# Replacements in a Three-Sided Grip: Notes on a Minibinder for an Actinomycete Exonuclease Domain

The target is the exonuclease domain of an Actinomycete protein from the DNA polymerase III epsilon subunit family, whose best-known members proofread newly copied DNA. The binder is a 70-residue helical minibinder. Both the structures and the direction of each change in binding described here were computed, and no measurement has confirmed them.

Target sequence: MSPQSPPNAQLSFDELDTPLRDTTFVVVDLETTGSAPGEDAITEIGAVKIRGGEVIGELSTLVDPGRSMPPYIVELTGITSAMLIGAPRIERVLPSFLEFARGAVLVAHNAPFDIGFLKAATARCELPWPPFQVLCTVKLARRVLGRDEAPR

Starting design: SFGFALLASSDFKRKYRGLSPEQRRRILRQAVKAAKSDDPDRQLFGMIVIAEIAIRDIELVREVLEELRQ

Predicted complex (target, then binder):
């Protein structure tokens, strides 16, 4: 087993080697059938690629999770089992997502959650997990708000 | 800013869904302003707010970015 991606398991802004204008970010958001990456499945992937303040790509798809939708998940997400009829399976979607995100810094609102599901899915699909740099939007927001430039 | 506070919230998805189109445009304009600031952390944060909104409402983002591209 390869080691964890050593160069930035938790990316800091000061650790970007490339100027911000030249860095490509892929912001990803998942919907799932539950909260456990090892047991639950992805049912929607949304992603936007951005560089230099410009949106340069978009990927959005429902994913057939291979199981019925729990009622509380339908309530939270609005994704019903009927909507998932004909949706592609994760095995077809995941390679497209990985190619879409190739070379970008992955950004997620709660990165351990979203990245955990993506890693679990890549493992189940027998695909290697690329050595993505990862940025958590919640940690960024808290760092910026906590760093408040106003005097104490 | 309002955009920064929204992203720090554990309820971001739910709170965003409850915003009016005008409130969404206001957040987005604030994000563009942040993206143009001299502070690299604010620049990055502004870009990410733009992308987070674009996941949910790409047409709104395209409209606002075009509007502000003077």
């Amino acid at each position: 087993m390869s080691p964890q991606s050593p160069p930035n398991a938790q990316l800091s802004f000061d650790e970007l080697d490339t100027p911000l204008r030249d860095t490509t970010f892929v912001v990803v958001d998942l919907e799932t059938t539950g909260s456990a990456p090892g047991e639950d499945a992805i049912t929607e992937i949304g992603a936007v690629k951005i560089r230099g303040g410009e949106v340069i790509g978009e990927l959005s798809t429902l994913v057939d999770p291979g199981r019925s939708m729990p009622p509380y998940i339908v309530e939270l997400t609005g994704i019903t089992s009927a909507m998932l009829i004909g949706a592609p399976r994760i095995e077809r979607v995941l390679p497209s997502f990985l190619e879409f995100a190739r070379g970008a810094v992955l950004v997620a609102h709660n990165a351990p959650f979203d990245i955990g599901f993506l890693k679990a899915a890549t493992a189940r699909c027998e695909l290697p997990w690329p050595p993505f740099q990862v940025l958590c939007t919640v940690k960024l927001a808290r760092r910026v708000l906590g760093r408040d430039e106003a005097p104490r | 800013s309002f955009g920064f506070a929204l992203l720090a919230s554990s309820d971001f998805k739910r709170k965003y869904r409850g915003l009016s189109p005008e409130q969404r445009r206001r957040i987005l304009r604030q994000a563009v302003k942040a993206a143009k600031s001299d502070d690299p952390d604010r620049q990055l944060f502004g870009m990410i707010v733009i992308a987070e909104i674009a996941i949910r409402d790409i047409e709104l983002v395209r409209e606002v970015l075009e509007e502000l591209r003077q």

In the starting model, the binder's helix 4 did most of the work. Leu44 sat among the target's Phe13, Leu20, Phe25, Leu135 and Leu140, a greasy patch built from helices and strands. Further along, Ile55 lay across the target's strand residues Val27, Val28, Asp29, Gly46, Ala47 and Val48. Helix 1 added Phe4 against the target's Leu145, while the backbones of binder Leu7 and Ser9 hydrogen-bonded to His109 in a target loop. Charges framed the site: binder Lys13 and Arg56 paired with target acids, and binder Asp39 and Asp41 with target Arg147.

Each round below began from the running best, which at first was this design.

## Round 1: Leu44→Trp/Arg56→Asn

Two helix 4 residues were replaced together. Leu44 filled the greasy patch described above, and Arg56 formed a salt bridge with the target's Asp29. The pair was predicted to be deleterious, so the running best stayed as it was. Trp44 kept Phe13, Leu20 and Phe25 but lost Leu135 and Leu140, and Asn56 came only marginally near Asp29. Binder Met47 also lost touch with Phe25 and Gly52. Asparagine has no charge to offer an aspartate, which may have contributed, but the two replacements cannot be separated.

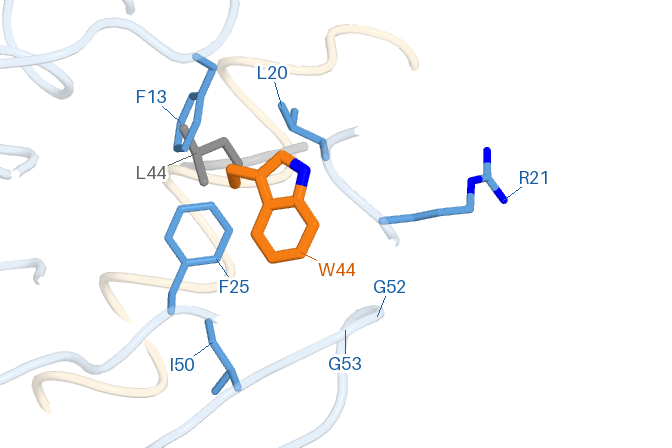
Close-up of Leu44→Trp, with the old side chain in gray, the new one in orange and target residues, including Phe13, Leu20 and Phe25, in blue. In every panel, a dashed line is a polar contact in that particular model; only those that persist from model to model count as bonds in the text.

## Round 2: Glu52→His

Glu52, on helix 4, touched only Val27 on a target strand. Its replacement by histidine was predicted to be beneficial and was carried forward. His52 still met Val27, and it also reached the target's His109 and Thr137, with a hydrogen bond to Thr137. Two contacts elsewhere went missing: binder Phe4 with Leu145, and Met47 with Phe25. The likely gain is that histidine combines a flat ring with polar atoms, suiting a spot where greasy and polar groups meet.

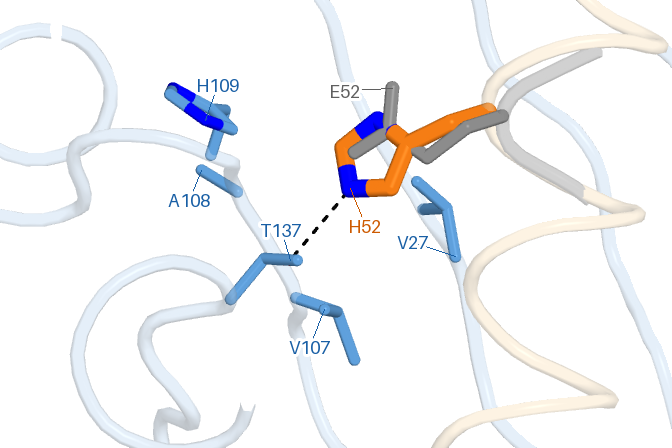
Close-up of Glu52→His beside the target's Val27, Val107, Ala108, His109 and Thr137.

## Round 3: Leu44→Val

Leu44 still occupied the patch formed by the target's Phe13, Leu20, Phe25, Leu135 and Leu140. With valine in its place, the design was expected to be a stronger binder, and it became the running best. Val44 gave up Leu135 but held the other four, while binder Phe4 now touched Val144 and Leu145. A smaller greasy side chain may let the surrounding residues settle better, though this is only an inference.

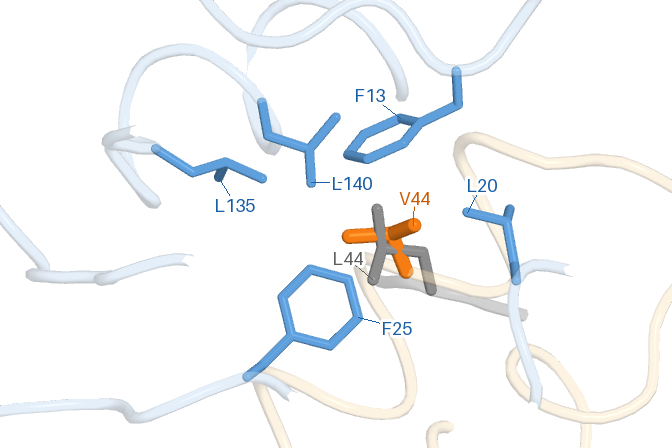
Close-up of Leu44→Val in the patch of Phe13, Leu20, Phe25, Leu135 and Leu140.

## Round 4: Phe4→Tyr/Val44→Glu

Phe4, on helix 1, rested against the target's Val144 and Leu145; Val44 lay among Phe13, Leu20, Phe25 and Leu140. Replacing both was predicted to be strongly damaging, and the pair was dropped. Tyr4 kept only Leu145, and Glu44 only Phe13. A negative charge is poorly suited to a greasy patch, so Glu44 is the more likely culprit, but neither replacement was modelled alone.

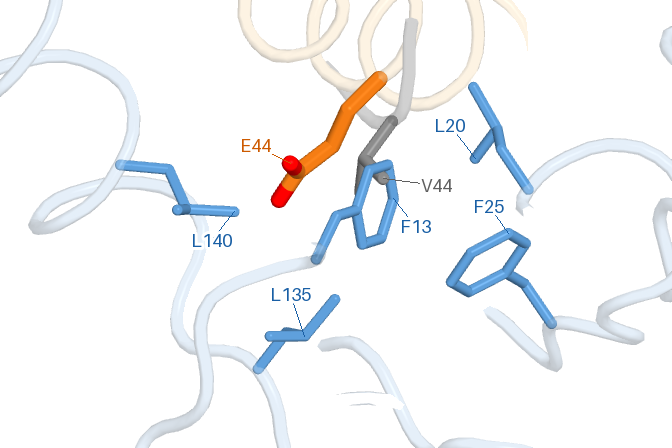
Close-up of Val44→Glu near the target's Phe13, Leu20, Phe25, Leu135 and Leu140.

## Round 5: Ile50→Leu

Ile50 sat midway along helix 4 and touched the target residue of the same name and number, Ile50 on a strand. The leucine version was expected to be a much weaker binder and was not kept. Leu50 made no lasting contact with the target, and binder Gln43 lost Leu20, although Ala8 and His52 each picked up a neighbor. Losing one small contact hardly accounts for so large a drop, so the cause stayed open.

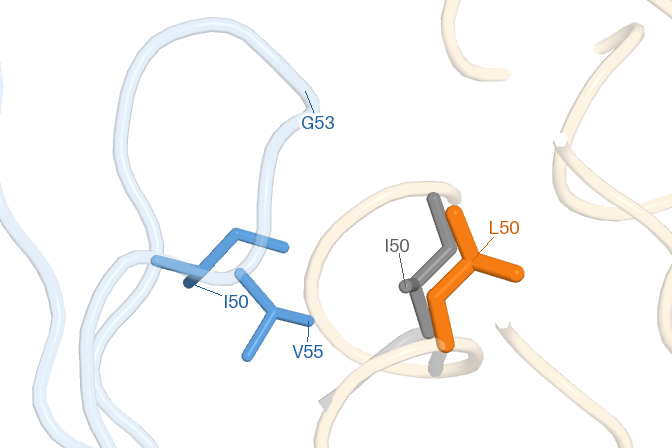
Close-up of Ile50→Leu near the target's Ile50, Gly53 and Val55.

## Round 6: Phe12→Trp/Val44→Leu

Phe12, on helix 2, lay against the target's His109. Val44 held its place among Phe13, Leu20, Phe25 and Leu140, and its replacement restored the original leucine. Together the changes were predicted to be neutral, and the running best was retained. Trp12 still met His109, Leu44 regained Leu135, and binder Met47 reached Leu20. One change may have offset the other, but the contacts cannot show it.

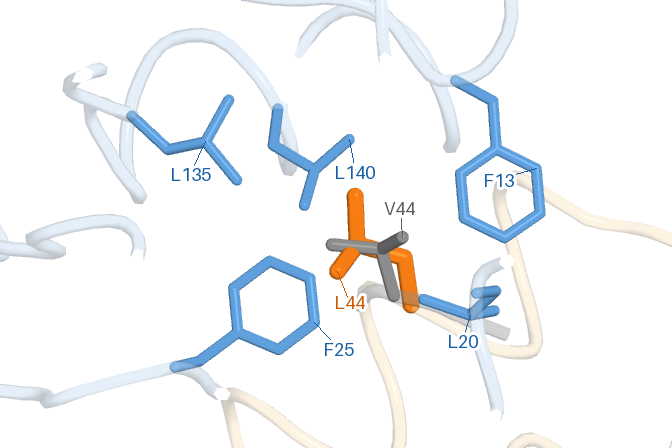
Close-up of Val44→Leu among the target's Phe13, Leu20, Phe25, Leu135 and Leu140.

## Round 7: Phe12→Leu/Phe45→Arg

Phe12 again covered His109, while Phe45, on helix 4, rested on the target's Leu140 and Ala141. This pair was predicted to be severely harmful, and neither replacement was adopted. Leu12 still touched His109, but Arg45 left its old partners for Val144. Binder Phe4 moved onto Leu140 and Ala141, without rescuing the design. Arginine brings a charge where a greasy ring had been, a plausible problem, although the loss of the aromatic ring at position 12 could also have mattered.

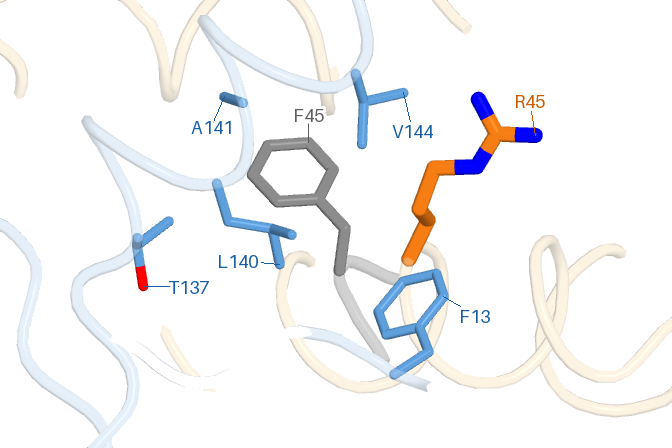
Close-up of Phe45→Arg near the target's Phe13, Thr137, Leu140, Ala141 and Val144.

## Round 8: Asp41→Val

Asp41, near the start of helix 4, touched the target's Leu140 and formed a salt bridge with Arg147. Valine here was predicted to be deleterious and was set aside. Val41 had neither partner and met Phe13 instead. A greasy side chain is probably a poor match for the positively charged edge of this site.

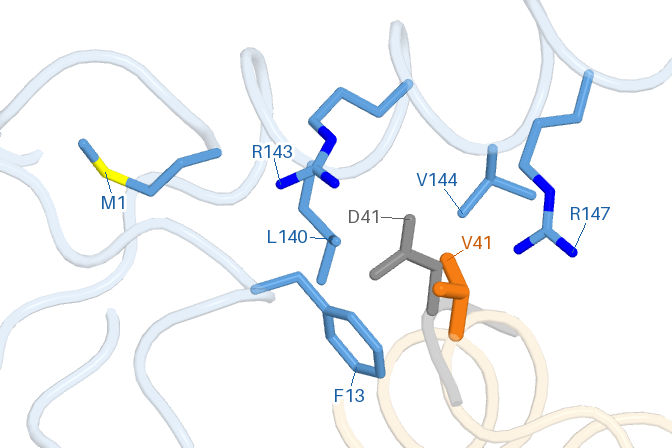
Close-up of Asp41→Val near target residues including Phe13, Leu140, Arg143, Val144 and Arg147.

## Round 9: His52→Asn/Ile58→Arg

His52 touched the target's Val27, His109 and Thr137 and hydrogen-bonded to Thr137. Ile58, on helix 5, came only loosely near Val55 and Glu58 of the target. The combination was expected to be a far weaker binder, leaving the running best in place. Asn52 made just a glancing approach to Val27, whereas Arg58 gained a salt bridge with target Glu58. Asparagine is smaller than histidine and has no ring, which may explain the lost contacts; the new charge pair evidently did not make up for the damage in the model.

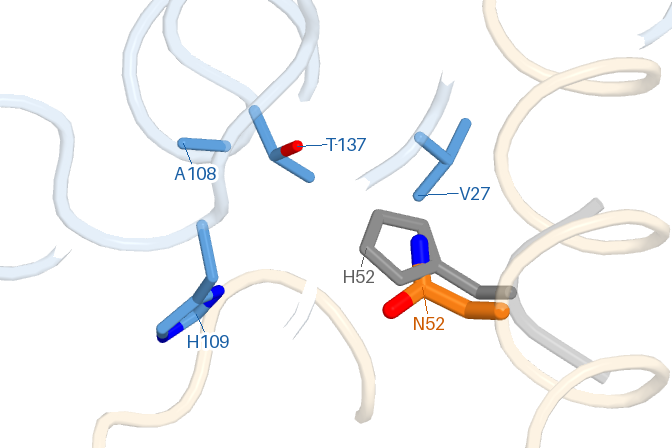
Close-up of His52→Asn near the target's Val27, Ala108, His109 and Thr137.

## Round 10: Leu7→Val

Leu7, on helix 1, touched the target's Thr137 with its side chain, while its backbone hydrogen-bonded to His109. Its replacement by valine was predicted to be tolerated, with no real change either way, and was not carried forward. The backbone bond to His109 remained, but the contact with Thr137 went, as did a backbone hydrogen bond from binder Ala8 to Arg142. The bond that survived does not rely on the side chain, which may be why the swap mattered little.

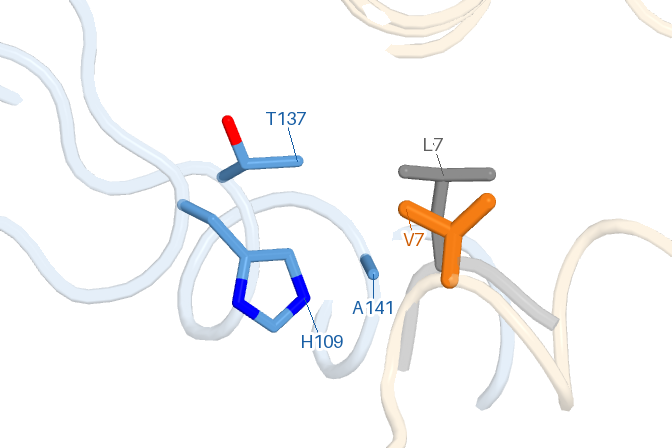
Close-up of Leu7→Val near the target's His109, Thr137 and Ala141.

## Round 11: Phe12→Tyr/Ile55→Thr

Phe12 lay on His109, and Ile55 spanned the target's Val27, Val28, Asp29, Gly46, Ala47 and Val48. Replacing both was predicted to be harmful, so the previous design stood. Tyr12 kept His109, and Thr55 kept all its partners except Val28. Threonine is more polar than isoleucine and may suit this largely greasy strand surface less well, though tyrosine's share is unknown.

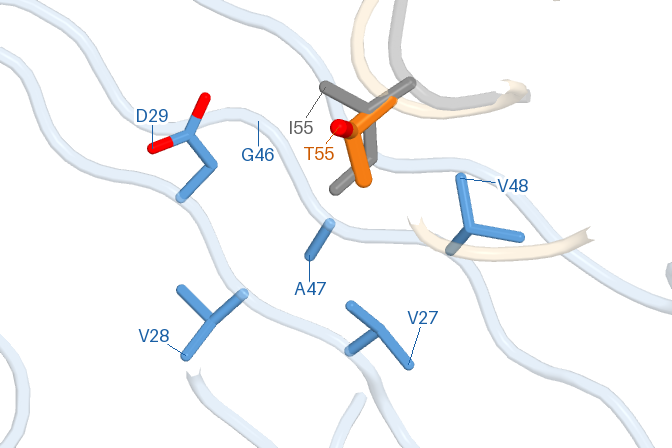
Close-up of Ile55→Thr across the target's Val27, Val28, Asp29, Gly46, Ala47 and Val48.

## Round 12: Phe12→Trp/Ile50→Pro

Phe12 still rested on His109, and binder Ile50 on target Ile50. This pair was predicted to be advantageous and became the running best. Trp12 kept His109, while Pro50 had no lasting target contact. Nearby, binder Met47 exchanged Gly53 for Leu20, Ile48 gained Phe25, and Lys13 touched Asp29 but lost a hydrogen bond to the backbone of Leu30. Tryptophan offers a broader aromatic face, a possible benefit, yet the contacts do not show which replacement helped. Nor do they explain why proline was accepted in mid-helix.

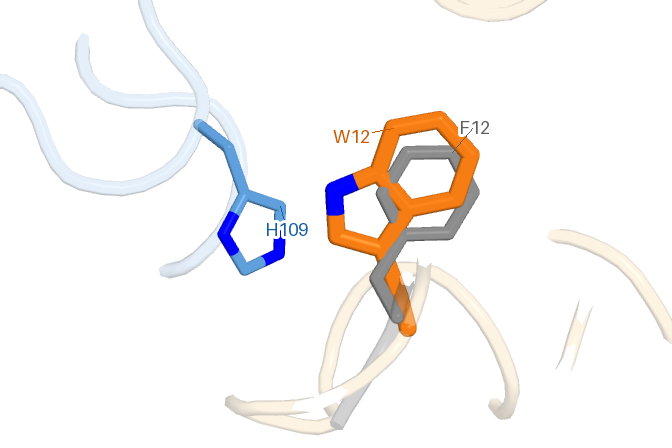
Close-up of Phe12→Trp beside the target's His109.

## Round 13: Ala54→Pro

Ala54, on helix 4, sat against the target's Val48. With proline there, the design was expected to be a much weaker binder, and alanine stayed. The model could not place the altered binder reliably, so no new contacts can be described. Proline commonly disturbs helices, a reasonable suspicion here, although the Pro50 already in this helix shows that the effect depends on position.

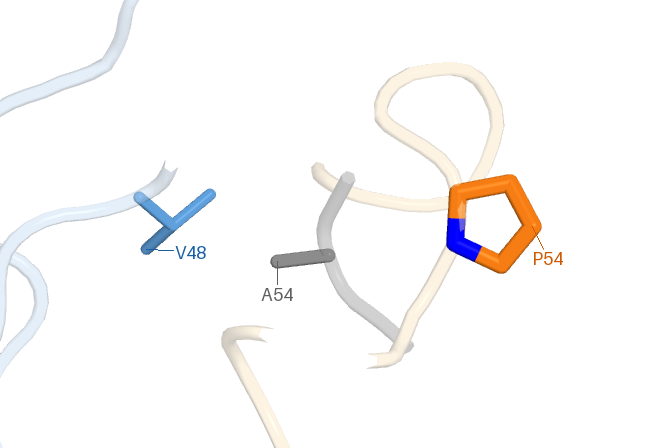
Close-up of Ala54→Pro, laid onto the earlier design's pose, beside the target's Val48.

## Round 14: Ile55→Met

Ile55 covered the same strand residues as before, from Val27 to Asp29 and from Gly46 to Val48. Methionine was predicted to be damaging and was not retained. Met55 lost Val28 and Ala47, and binder Ala54 came away from Val48. Methionine is long and flexible, and probably fills this surface less snugly than compact, branched isoleucine.

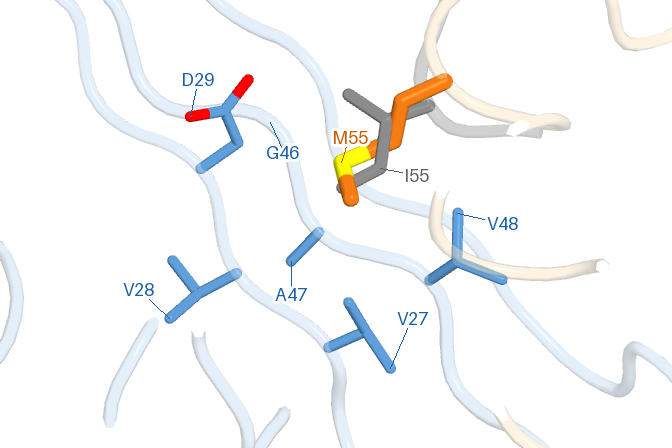
Close-up of Ile55→Met across the target's Val27, Val28, Asp29, Gly46, Ala47 and Val48.

## Round 15: Arg62→Lys

Arg62, on helix 5, formed a salt bridge with the target's Glu58. Lysine in its place was predicted to be harmless, no better and no worse, and the running best was unchanged. Lys62 came only slightly within reach of Glu58. Because lysine is also positively charged, some attraction may persist without close contact.

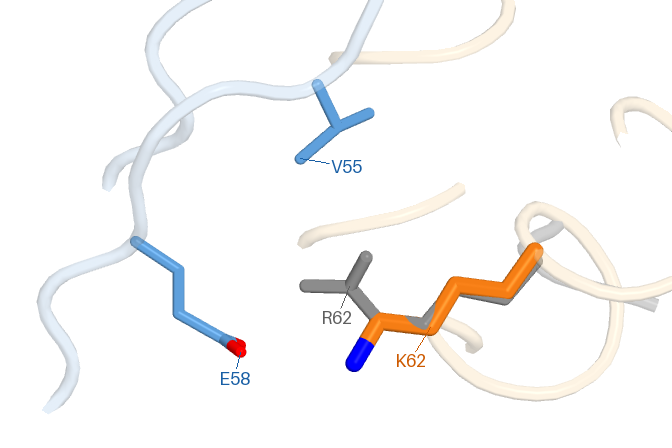
Close-up of Arg62→Lys near the target's Val55 and Glu58.

## Round 16: Val44→Trp

Val44 touched the target's Phe13, Leu20, Phe25 and Leu140. Tryptophan was predicted to be deleterious, and valine kept its place. Trp44 held all four and added Val107, Leu135 and Thr137, so the result did not come from a lack of contacts at this position. Elsewhere, binder Asp41 lost Leu140, Arg42 lost Val144 and Ile48 lost Thr137. The large side chain may have crowded its neighbors.

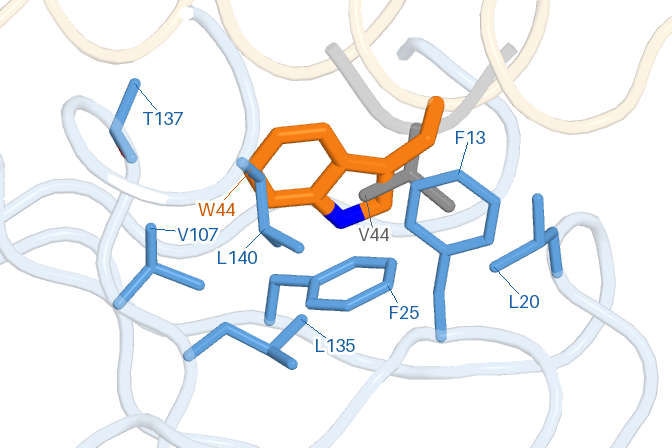
Close-up of Val44→Trp among target residues including Phe13, Leu20, Phe25, Val107 and Leu140.

## Round 17: His52→Leu

His52 now touched the target's Val27, Ala108, His109 and Thr137, with its hydrogen bond to Thr137 intact. The leucine version was expected to be a weaker binder and went no further. Leu52 kept only Val27, and binder Leu7 and Ile48 both lost Thr137. Leucine's side chain cannot hydrogen-bond, a likely part of the loss.

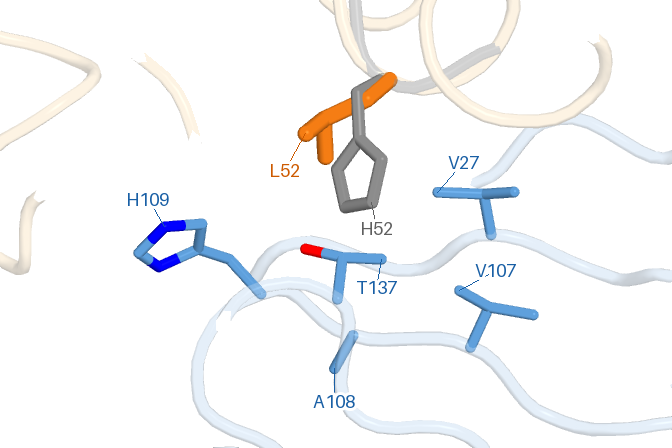
Close-up of His52→Leu near the target's Val27, Val107, Ala108, His109 and Thr137.

## Round 18: Ile58→Glu

Binder Ile58 lay at the margin, only just near the target's Glu58. Glutamate was predicted to be harmful, and isoleucine remained. The replacement set two negative charges close together, one from each chain, and their repulsion is the probable reason. Binder Phe45 also lost Leu140 and Ala141.

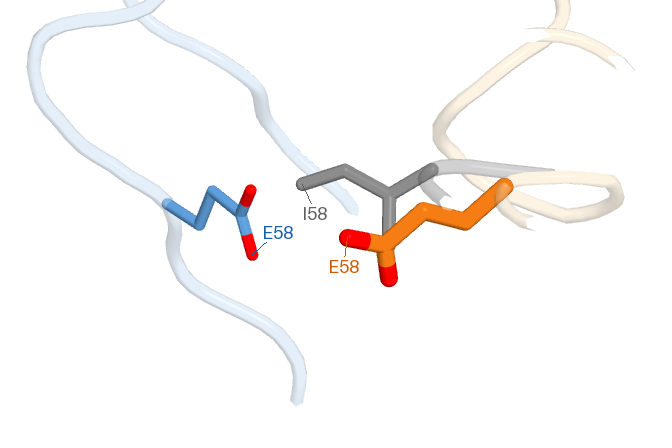
Close-up of Ile58→Glu near the target's Glu58.

## Round 19: Asp41→Asn

Asp41 touched the target's Leu140 and Val144 and formed salt bridges with Arg143 and Arg147. Asparagine was predicted to be neutral, and the running best was again kept. Asn41 held on to Leu140 alone. Asparagine lacks the charge but is still polar, which may be enough at this edge.

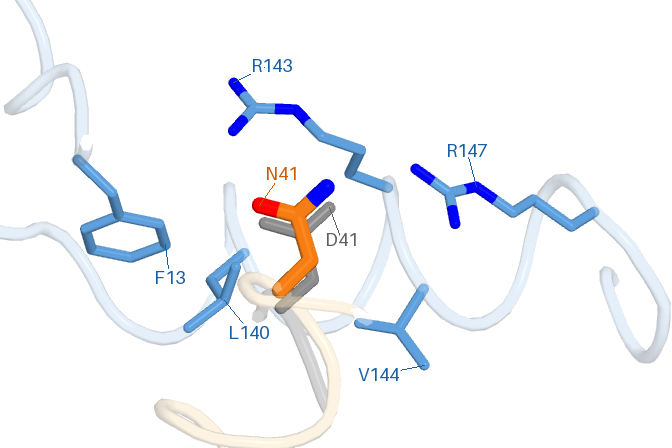
Close-up of Asp41→Asn near the target's Phe13, Leu140, Arg143, Val144 and Arg147.

## The overall best design

The overall best was the design from round 12, which carries Phe12→Trp, Leu44→Val, Ile50→Pro and Glu52→His. It was predicted to be a far stronger binder than the starting design.

Final design: SFGFALLASSDWKRKYRGLSPEQRRRILRQAVKAAKSDDPDRQVFGMIVPAHIAIRDIELVREVLEELRQ

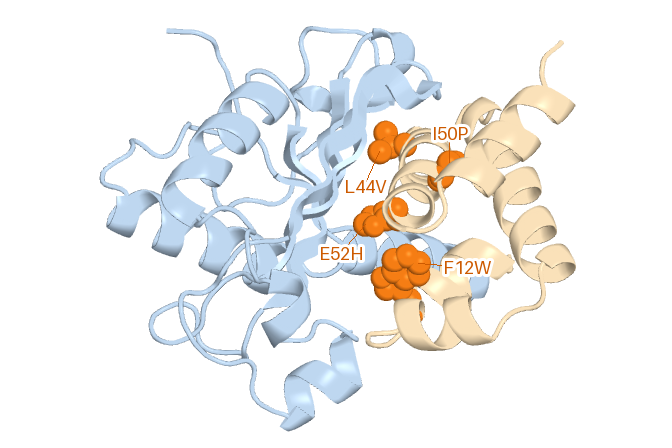
The whole final complex, with the target in pale blue, the binder in pale orange and side chains that differ from the start as orange spheres.

## What this target wants from a binder

The predictions favor a helix whose greasy face covers the target's Phe13, Leu20, Phe25 and Leu140. At position 44, a modest side chain such as valine did best; tryptophan was harmful alone, and glutamate was strongly harmful within a pair. At position 55, isoleucine is favored over methionine and, less certainly, over threonine.

Position 52 favors histidine, which can both touch the target's His109 and hydrogen-bond to Thr137. Leucine was worse, as was a pair containing asparagine. At position 12, an aromatic residue over His109 looks sensible, with tryptophan present in the best design, but every test there involved a second change.

Around the edges, polarity and charge matter unevenly. Position 41 accepted aspartate or asparagine but not valine. Near the target's Glu58, a negative charge at position 58 is best avoided, while arginine and lysine were equally acceptable at position 62. Keeping Arg56 opposite Asp29 and a greasy Phe45 is prudent, though both were altered only within pairs.

Proline calls for caution: it was strongly harmful at position 54, yet part of a helpful pair at position 50, where leucine was strongly harmful. The contacts explain neither result at position 50, so it offers no general rule.